# Fitting a minibinder to tyrosine–tRNA ligase

A phenylalanine presents its aromatic ring at one end of a largely nonpolar helical surface, close to a run of three lysines. This site belongs to the target, bacterial tyrosine–tRNA ligase.

Target sequence: MAAEITTFVHSEEDLNQAIKISNALFSGDIASLTAEEIEQGFKDVPTIQATKEDAKLVDWLVESGIEPSKRQSREDISNGAIYLNGERCQDLEKVISSSDRIEDKYLIIRKGKKKYFLIQY

Starting binder, 69 residues: SLDARIEAIAARMSKRELLAFLLYLIRAFFEAPDDGDGPDDDNDEEYTPRSRLIRRTHRMTVAWIERNQ

Computed backbone of the complex, before any changes:
């Protein structure tokens, strides 16, 4: 009885959640997602561990391996290829801080059109 | 039209099949060839044909689901 109940699938709820997550991924509206939805939608995305210390975006992208060099990091930010939680960031002086974390757990970085990185704190 | 074909396919799927299809579209999009590192603007020509088809298929499928809930 309990095992049968736990395998019962609420397909309508699962479908609506898949719609919300996929809409966010294809539209770029990442900030609307909860931490739970991020965990489900980004499970196949490279995950980078980070500390809760403030860090300059330009430097952190190199330290994390997302960018190969500071020159490339500055170029990609300046060209508008870097997105934080779906929002384009062209500020070379941007400091990643608590205000950028979704539920104090996650930050989603996108480089270009679809290279997503999940930052876990 | 392509849109009508996508809707016809969606109409033949159960809710469980639609869920699996949406999850497939997400996976297919992430596995698609690199569409470049440039800014994400409204210019569809910068996506590969495969990526454009995936994005359109997703949009039409979701629209169909929302109309038929």
């Amino acid at each position: 009885m309990a095992a049968e109940i736990t395998t019962f699938v609420h397909s309508e709820e699962d479908l609506n959640q898949a719609i919300k997550i996929s809409n966010a991924l294809f539209s770029g509206d990442i900030a609307s997602l909860t931490a739970e939805e991020i965990e489900q939608g980004f499970k196949d995305v490279p995950t980078i561990q980070a500390t809760k210390e403030d860090a300059k975006l330009v430097d952190w992208l190199v330290e994390s391996g997302i960018e190969p060099s500071k020159r490339q990091s500055r170029e990609d930010i300046s060209n508008g290829a870097i997105y934080l939680n779906g929002e384009r960031c062209q500020d070379l002086e941007k400091v990643i801080s608590s205000s950028d974390r979704i539920e104090d757990k996650y930050l989603i970085i996108r480089k270009g059109k679809k290279k997503y990185f999940l930052i876990q704190y | 039209s392509l849109d009508a074909r996508i809707e016809a396919i969606a109409a033949r799927m159960s809710k469980r099949e639609l869920l699996a299809f949406l999850l497939y579209l997400i996976r297919a999009f992430f596995e698609a060839p690199d569409d470049g590192d440039g800014p994400d603007d409204d210019n569809d020509e910068e996506y590969t044909p495969r990526s454009r088809l995936i994005r359109r298929t997703h949009r039409m499928t979701v629209a169909w689901i929302e109309r038929n809930q």

All structures and binding effects described here are computed, not measured. Helices 2 and 3 of the binder lie against the target's helical surface, and the acidic loop between them reaches the lysines. Each design mutates the incumbent, the best binder so far, and is compared with it. Residues belong to the binder unless marked as the target's.

## The face of helix 2

Problem: What does F29M+F30L do at the end of helix 2?

Solution: The predicted effect is strongly negative, and no reliable pose emerges. In the incumbent, F29 rests against target F26 and K114, and F30 against target L25, V45 and Y116. Nonaromatic replacements probably fill this space poorly, though neither mutation can be blamed individually.

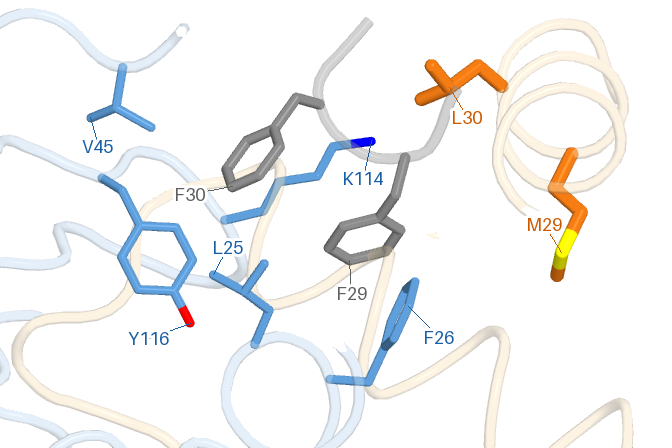
F29M+F30L overlaid on the earlier pose near target L25, F26 and Y116, with old side chains gray, new ones orange and target residues blue. Only one of the repeated predictions is pictured each time, with dashes for its possible hydrogen bonds; only those that persist from model to model count as bonds in the text.

Problem: How does L19T fare, earlier in the same helix?

Solution: It is predicted to improve binding greatly, and the design becomes the incumbent. Leucine lies against target D14 and L15; threonine keeps the first contact and hydrogen-bonds to the backbone of target L15. L23 also gains contact with target A18, and I26 with target I21, suggesting that a small polar residue lets the helix settle closer.

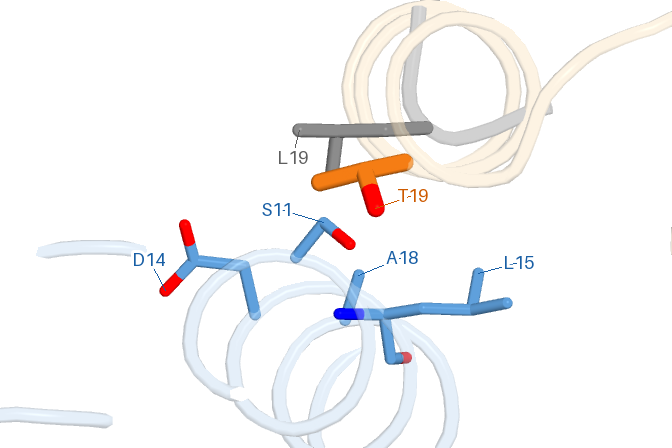
L19T beside target S11, D14, L15 and A18.

Problem: One turn along, what follows from L23Y?

Solution: The calculation favors it, so Y23 joins T19 in the incumbent. Tyrosine retains leucine's contact with target A18, extends to target I21 and Q40, and hydrogen-bonds to target Q17. A ring tipped with a hydroxyl seems to suit this mix of nonpolar and amide side chains.

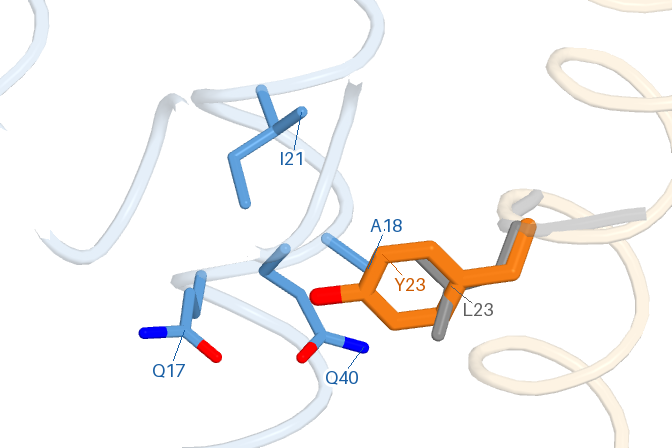
L23Y among target Q17, A18, I21 and Q40.

## Where both helices meet the target

Problem: What happens with H58N in helix 3?

Solution: It is predicted to impair binding severely, and the binder cannot be placed with confidence. H58 hydrogen-bonds to target S22 and nestles against target S22, N23 and F26. Asparagine can also form hydrogen bonds, but may offer too little nonpolar surface.

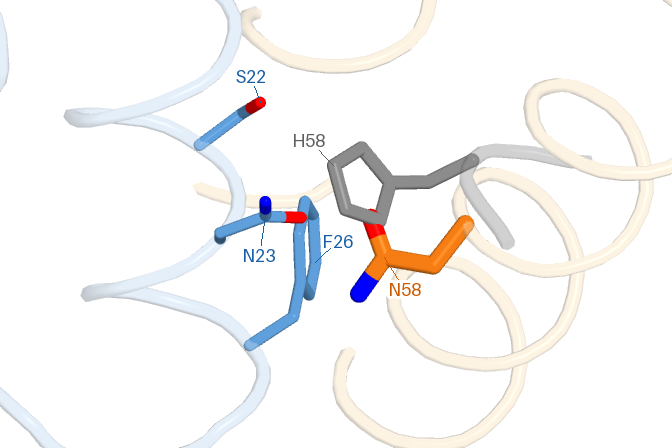
H58N overlaid on the earlier pose, with target S22, N23 and F26.

Problem: Back in helix 2, how does T19F compare?

Solution: It is computed to be unfavorable. Phenylalanine touches target D14, L15 and A18 but gives up threonine's hydrogen bond, and Y23 loses target I21 and Q40. The bulk may lift the helix, a cost apparently unmet by new bonds from D40 to target R88 and R110.

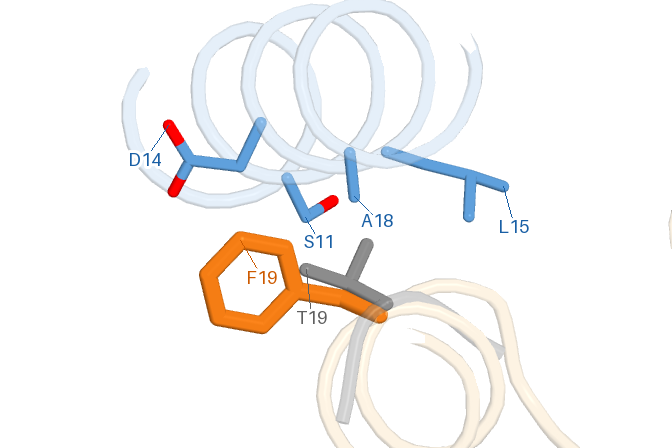
T19F beside target D14, L15 and A18.

Problem: What comes of F30G+D41E, in helix 2 and the loop?

Solution: The pair is heavily disfavored by the calculation, and the binder shifts position. Glycine keeps none of F30's packing with target L25, F42, V45 and Y116, while neither acid at 41 has a lasting partner. Losing the ring is the likelier cause, although it is not tested alone.

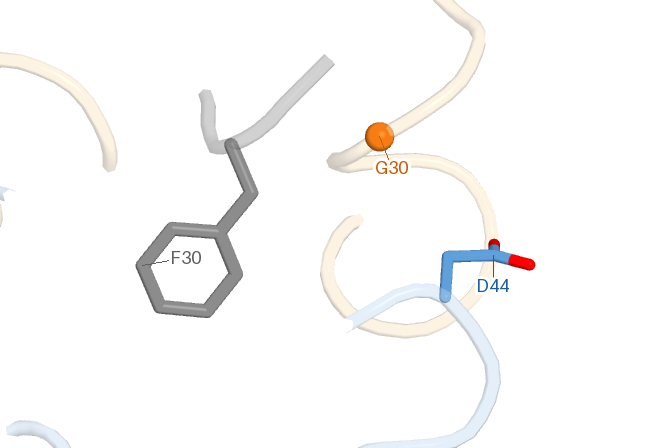
F30G near target D44, with the old binder laid onto the new pose.

Problem: Does K15H, near the start of helix 2, make a difference?

Solution: Predicted binding is essentially unchanged, so K15 stays. Both side chains lean on target L15, and histidine's added contact with target S11 brings no evident benefit.

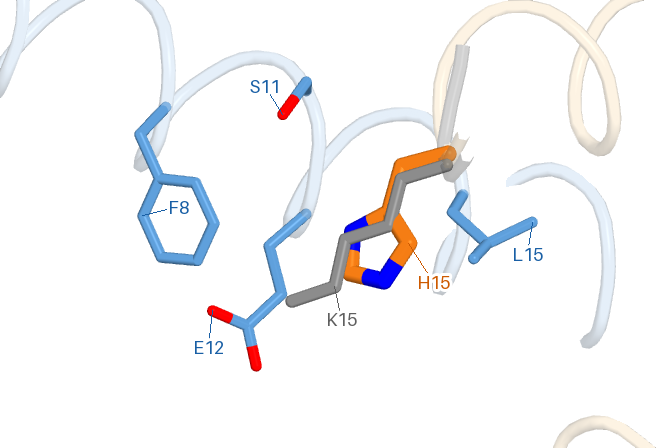
K15H with target F8, S11, E12 and L15.

Problem: How does helix 2 respond to L22Y+R27N?

Solution: The predicted effect is sharply negative. L22 sits on target A18 and I19, whereas tyrosine meets target L15 and I19. Asparagine only grazes target D44, which formed a salt bridge with R27. In helix 3, I65 loses target L15 as V62 gains target I19. Crowding, lost charge pairing or both could be responsible.

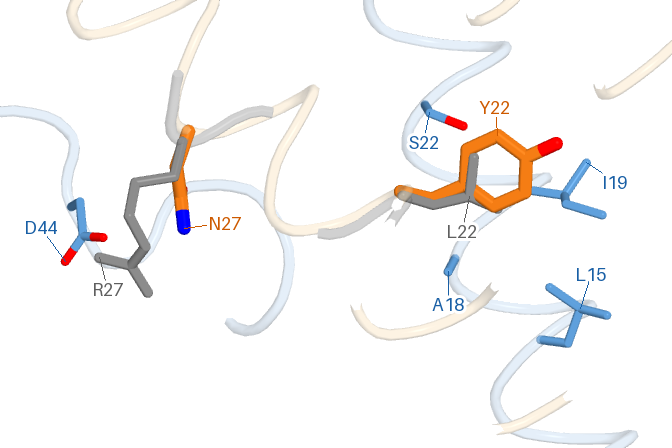
L22Y+R27N with target L15, A18, I19 and D44.

Problem: And how does helix 3 respond to S51N+I54T?

Solution: This design is computed to be highly unfavorable and has no dependable pose. In the incumbent, S51 hydrogen-bonds to target K114 and I54 presses against target F26. Asparagine may misplace the bond, and threonine offers the ring less nonpolar surface, but their effects cannot be separated.

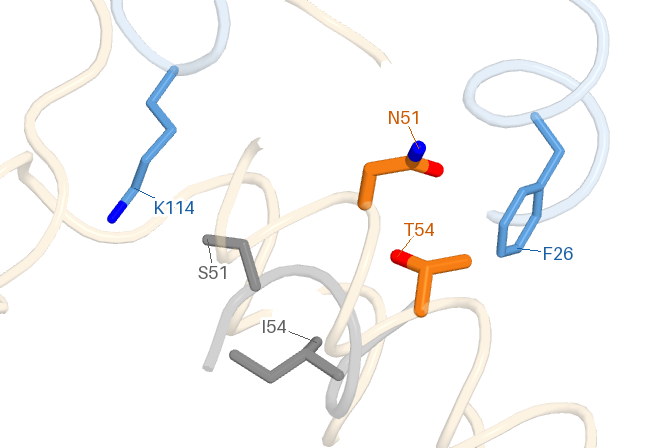
S51N+I54T beside target F26 and K114.

Problem: What is the effect of I26R in helix 2?

Solution: The calculation strongly disfavors it. Isoleucine spans target I21, S22 and L25; arginine keeps only the last, and Y23 parts from target I21 and Q40. A long, charged side chain appears ill suited to this mostly nonpolar center.

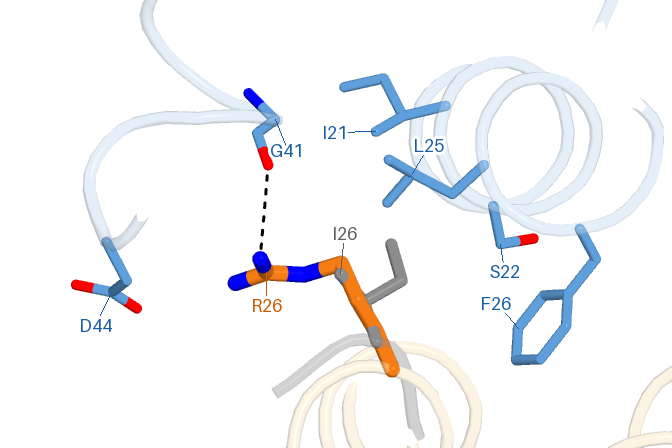
I26R among target I21, S22, L25 and D44.

Problem: What does H58I do in helix 3?

Solution: The predicted effect is about neutral, and H58 stays. Isoleucine touches target F26 but loses histidine's contacts with target S22 and N23. Elsewhere, I26 loses target S22 and I54 loses target F26, while E66 hydrogen-bonds to target N23 and R27 settles against target D44. Histidine's hydrogen bond thus seems replaceable when nonpolar packing remains and other contacts compensate.

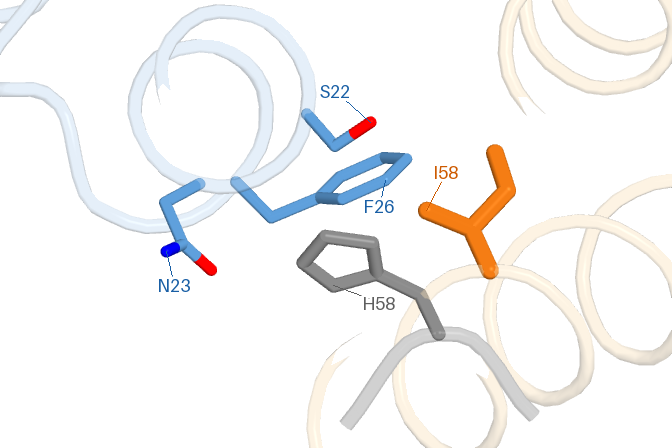
H58I facing target S22, N23 and F26.

Problem: With one mutation in each helix, how does T19V+R55P fare?

Solution: It is predicted to impair binding greatly, leaving the pose uncertain. Valine lacks the hydroxyl that T19 offers the backbone of target L15. R55 lies against target F26 and bonds to its backbone, whereas proline cannot donate that bond and tends to distort helices. Either change could account for the result.

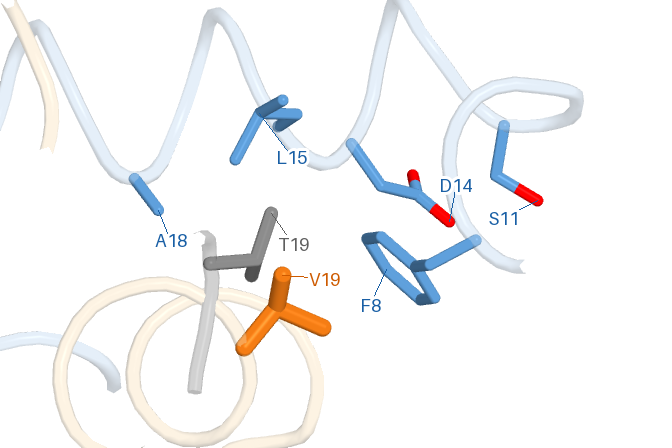
T19V near target S11, D14, L15 and A18.

## The loop and its flanking helices

Problem: What follows from E46Y in the loop?

Solution: The calculation shows no real preference, so E46 remains. Glutamate only brushes target K113, while tyrosine lies against it. Closer contact with a flexible lysine may be worth little.

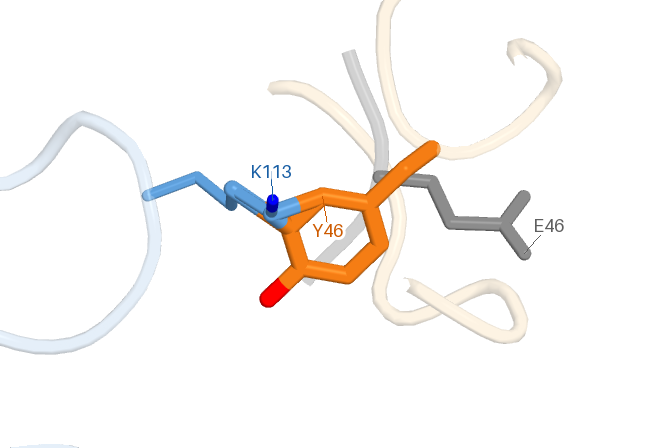
E46Y next to target K113.

Problem: How does D42E+H58Q, in the loop and helix 3, compare?

Solution: It is computed to be very unfavorable, with no trustworthy placement of the binder. D42 has no persistent contact in the incumbent, whereas H58 engages target S22, N23 and F26. The resemblance to H58N points to the amide at 58, without ruling out D42E.

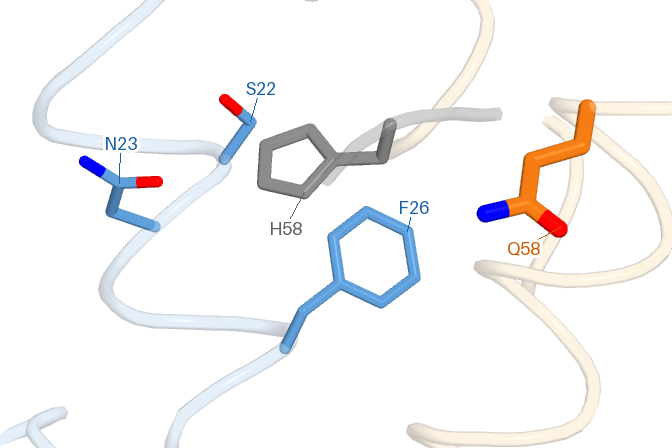
H58Q overlaid on the earlier pose, with target S22, N23 and F26.

Problem: What happens when L22E+H58W alters both helices?

Solution: A large negative effect is predicted. Glutamate trades leucine's packing against target A18 and I19 for a hydrogen bond to target S22. Tryptophan meets target S22 and L25 but lacks histidine's hydrogen bond and its contact with target F26. I54 and R55 also lose their packing on that ring, and S51 its bond to target K114. A buried charge, excess bulk or both may dislodge helix 3.

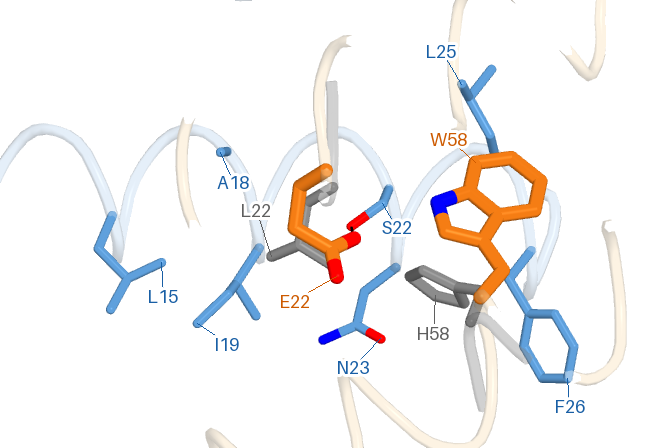
L22E+H58W with target A18, I19, S22, L25 and F26.

Problem: What does D35G+H58F do to the loop and helix 3?

Solution: The calculation disfavors it. Glycine removes D35's salt bridge to target K114, and phenylalanine covers target S22, L25 and F26 without histidine's hydrogen bond. F29 and I54 lose target F26 and I26 loses target S22, although F29 gains target Y116 and D40 gains target Y83. The cost could lie in the missing charge or the rearranged packing.

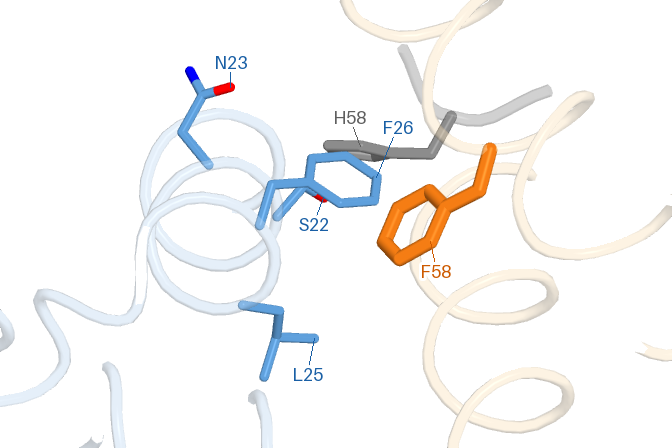
H58F among target S22, N23, L25 and F26.

Problem: How does F29W+P39G, in helix 2 and the loop, fare?

Solution: The predicted effect is positive, and both mutations enter the incumbent. Tryptophan keeps phenylalanine's contacts with target F26 and K114, adds target L25, and makes a backbone hydrogen bond to target K114. Position 39 has no stable contact before or after. The broader ring plausibly explains the gain, but a more flexible loop may contribute.

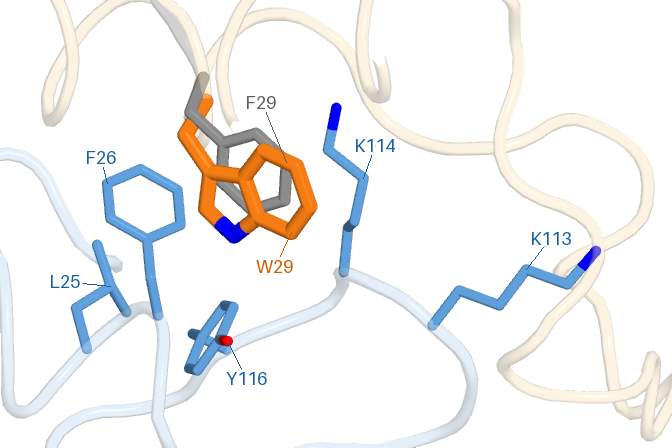
F29W with target L25, F26, K114 and Y116.

Problem: What is the effect of L25V in the binder's helix 2?

Solution: Computed binding stays about level, and the incumbent is kept. Valine rests against target F26, which leucine scarcely reaches, but I54 loses that ring. D34 swaps contact with target K114 for a salt bridge to target K115, and D35 meets target K113 and K114. These changes may simply cancel.

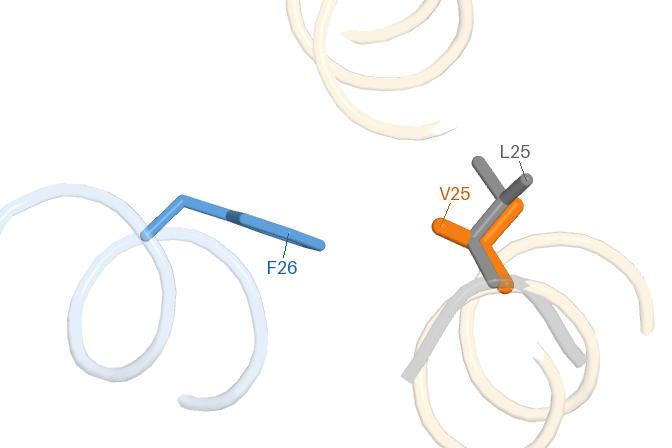
Binder mutation L25V beside target F26.

## The whole interface

The best design carries L19T+L23Y+F29W+P39G and is predicted to bind far better than the start, with a confidently modelled interface.

Final sequence: SLDARIEAIAARMSKRELTAFLYYLIRAWFEAPDDGDGGDDDNDEEYTPRSRLIRRTHRMTVAWIERNQ

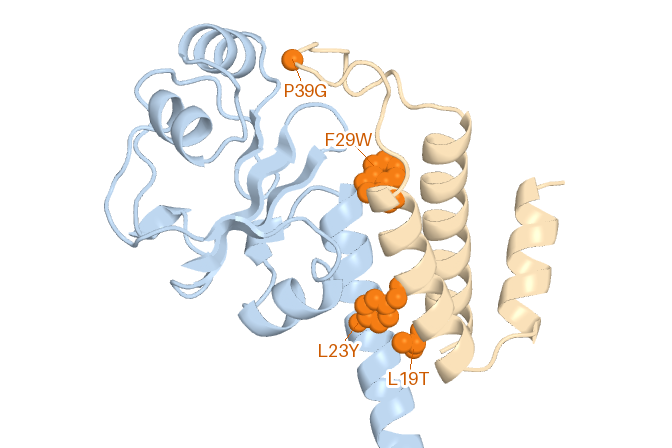
The final complex, with the target pale blue, the binder pale orange and side chains that differ from the start as orange spheres.

Along helix 2, the predictions favor a small hydrogen-bonding threonine at 19 by target L15, tyrosine at 23 by target I21 and Q40, and aliphatic side chains at 22 and 26. They favor aromatic rings at the helix end: W29, tested only alongside G39, against target L25 and F26, and F30 among target L25, F42, V45 and Y116.

In helix 3, the favored arrangement surrounds target F26 with I54, R55 and H58, while S51 bonds to target K114. Isoleucine serves about equally at 58, and the mutations at 15, 25 and 46 are tolerated without predicted gain.

The calculations argue against leucine or phenylalanine at 19, arginine at 26 and asparagine at 58. Paired mutations also warn, less decisively, against removing the rings at 29 and 30, adding bulk or charge at 22, placing polar threonine at 54 or proline at 55, using glutamine or larger rings at 58, and giving up the charges at 27 and 35.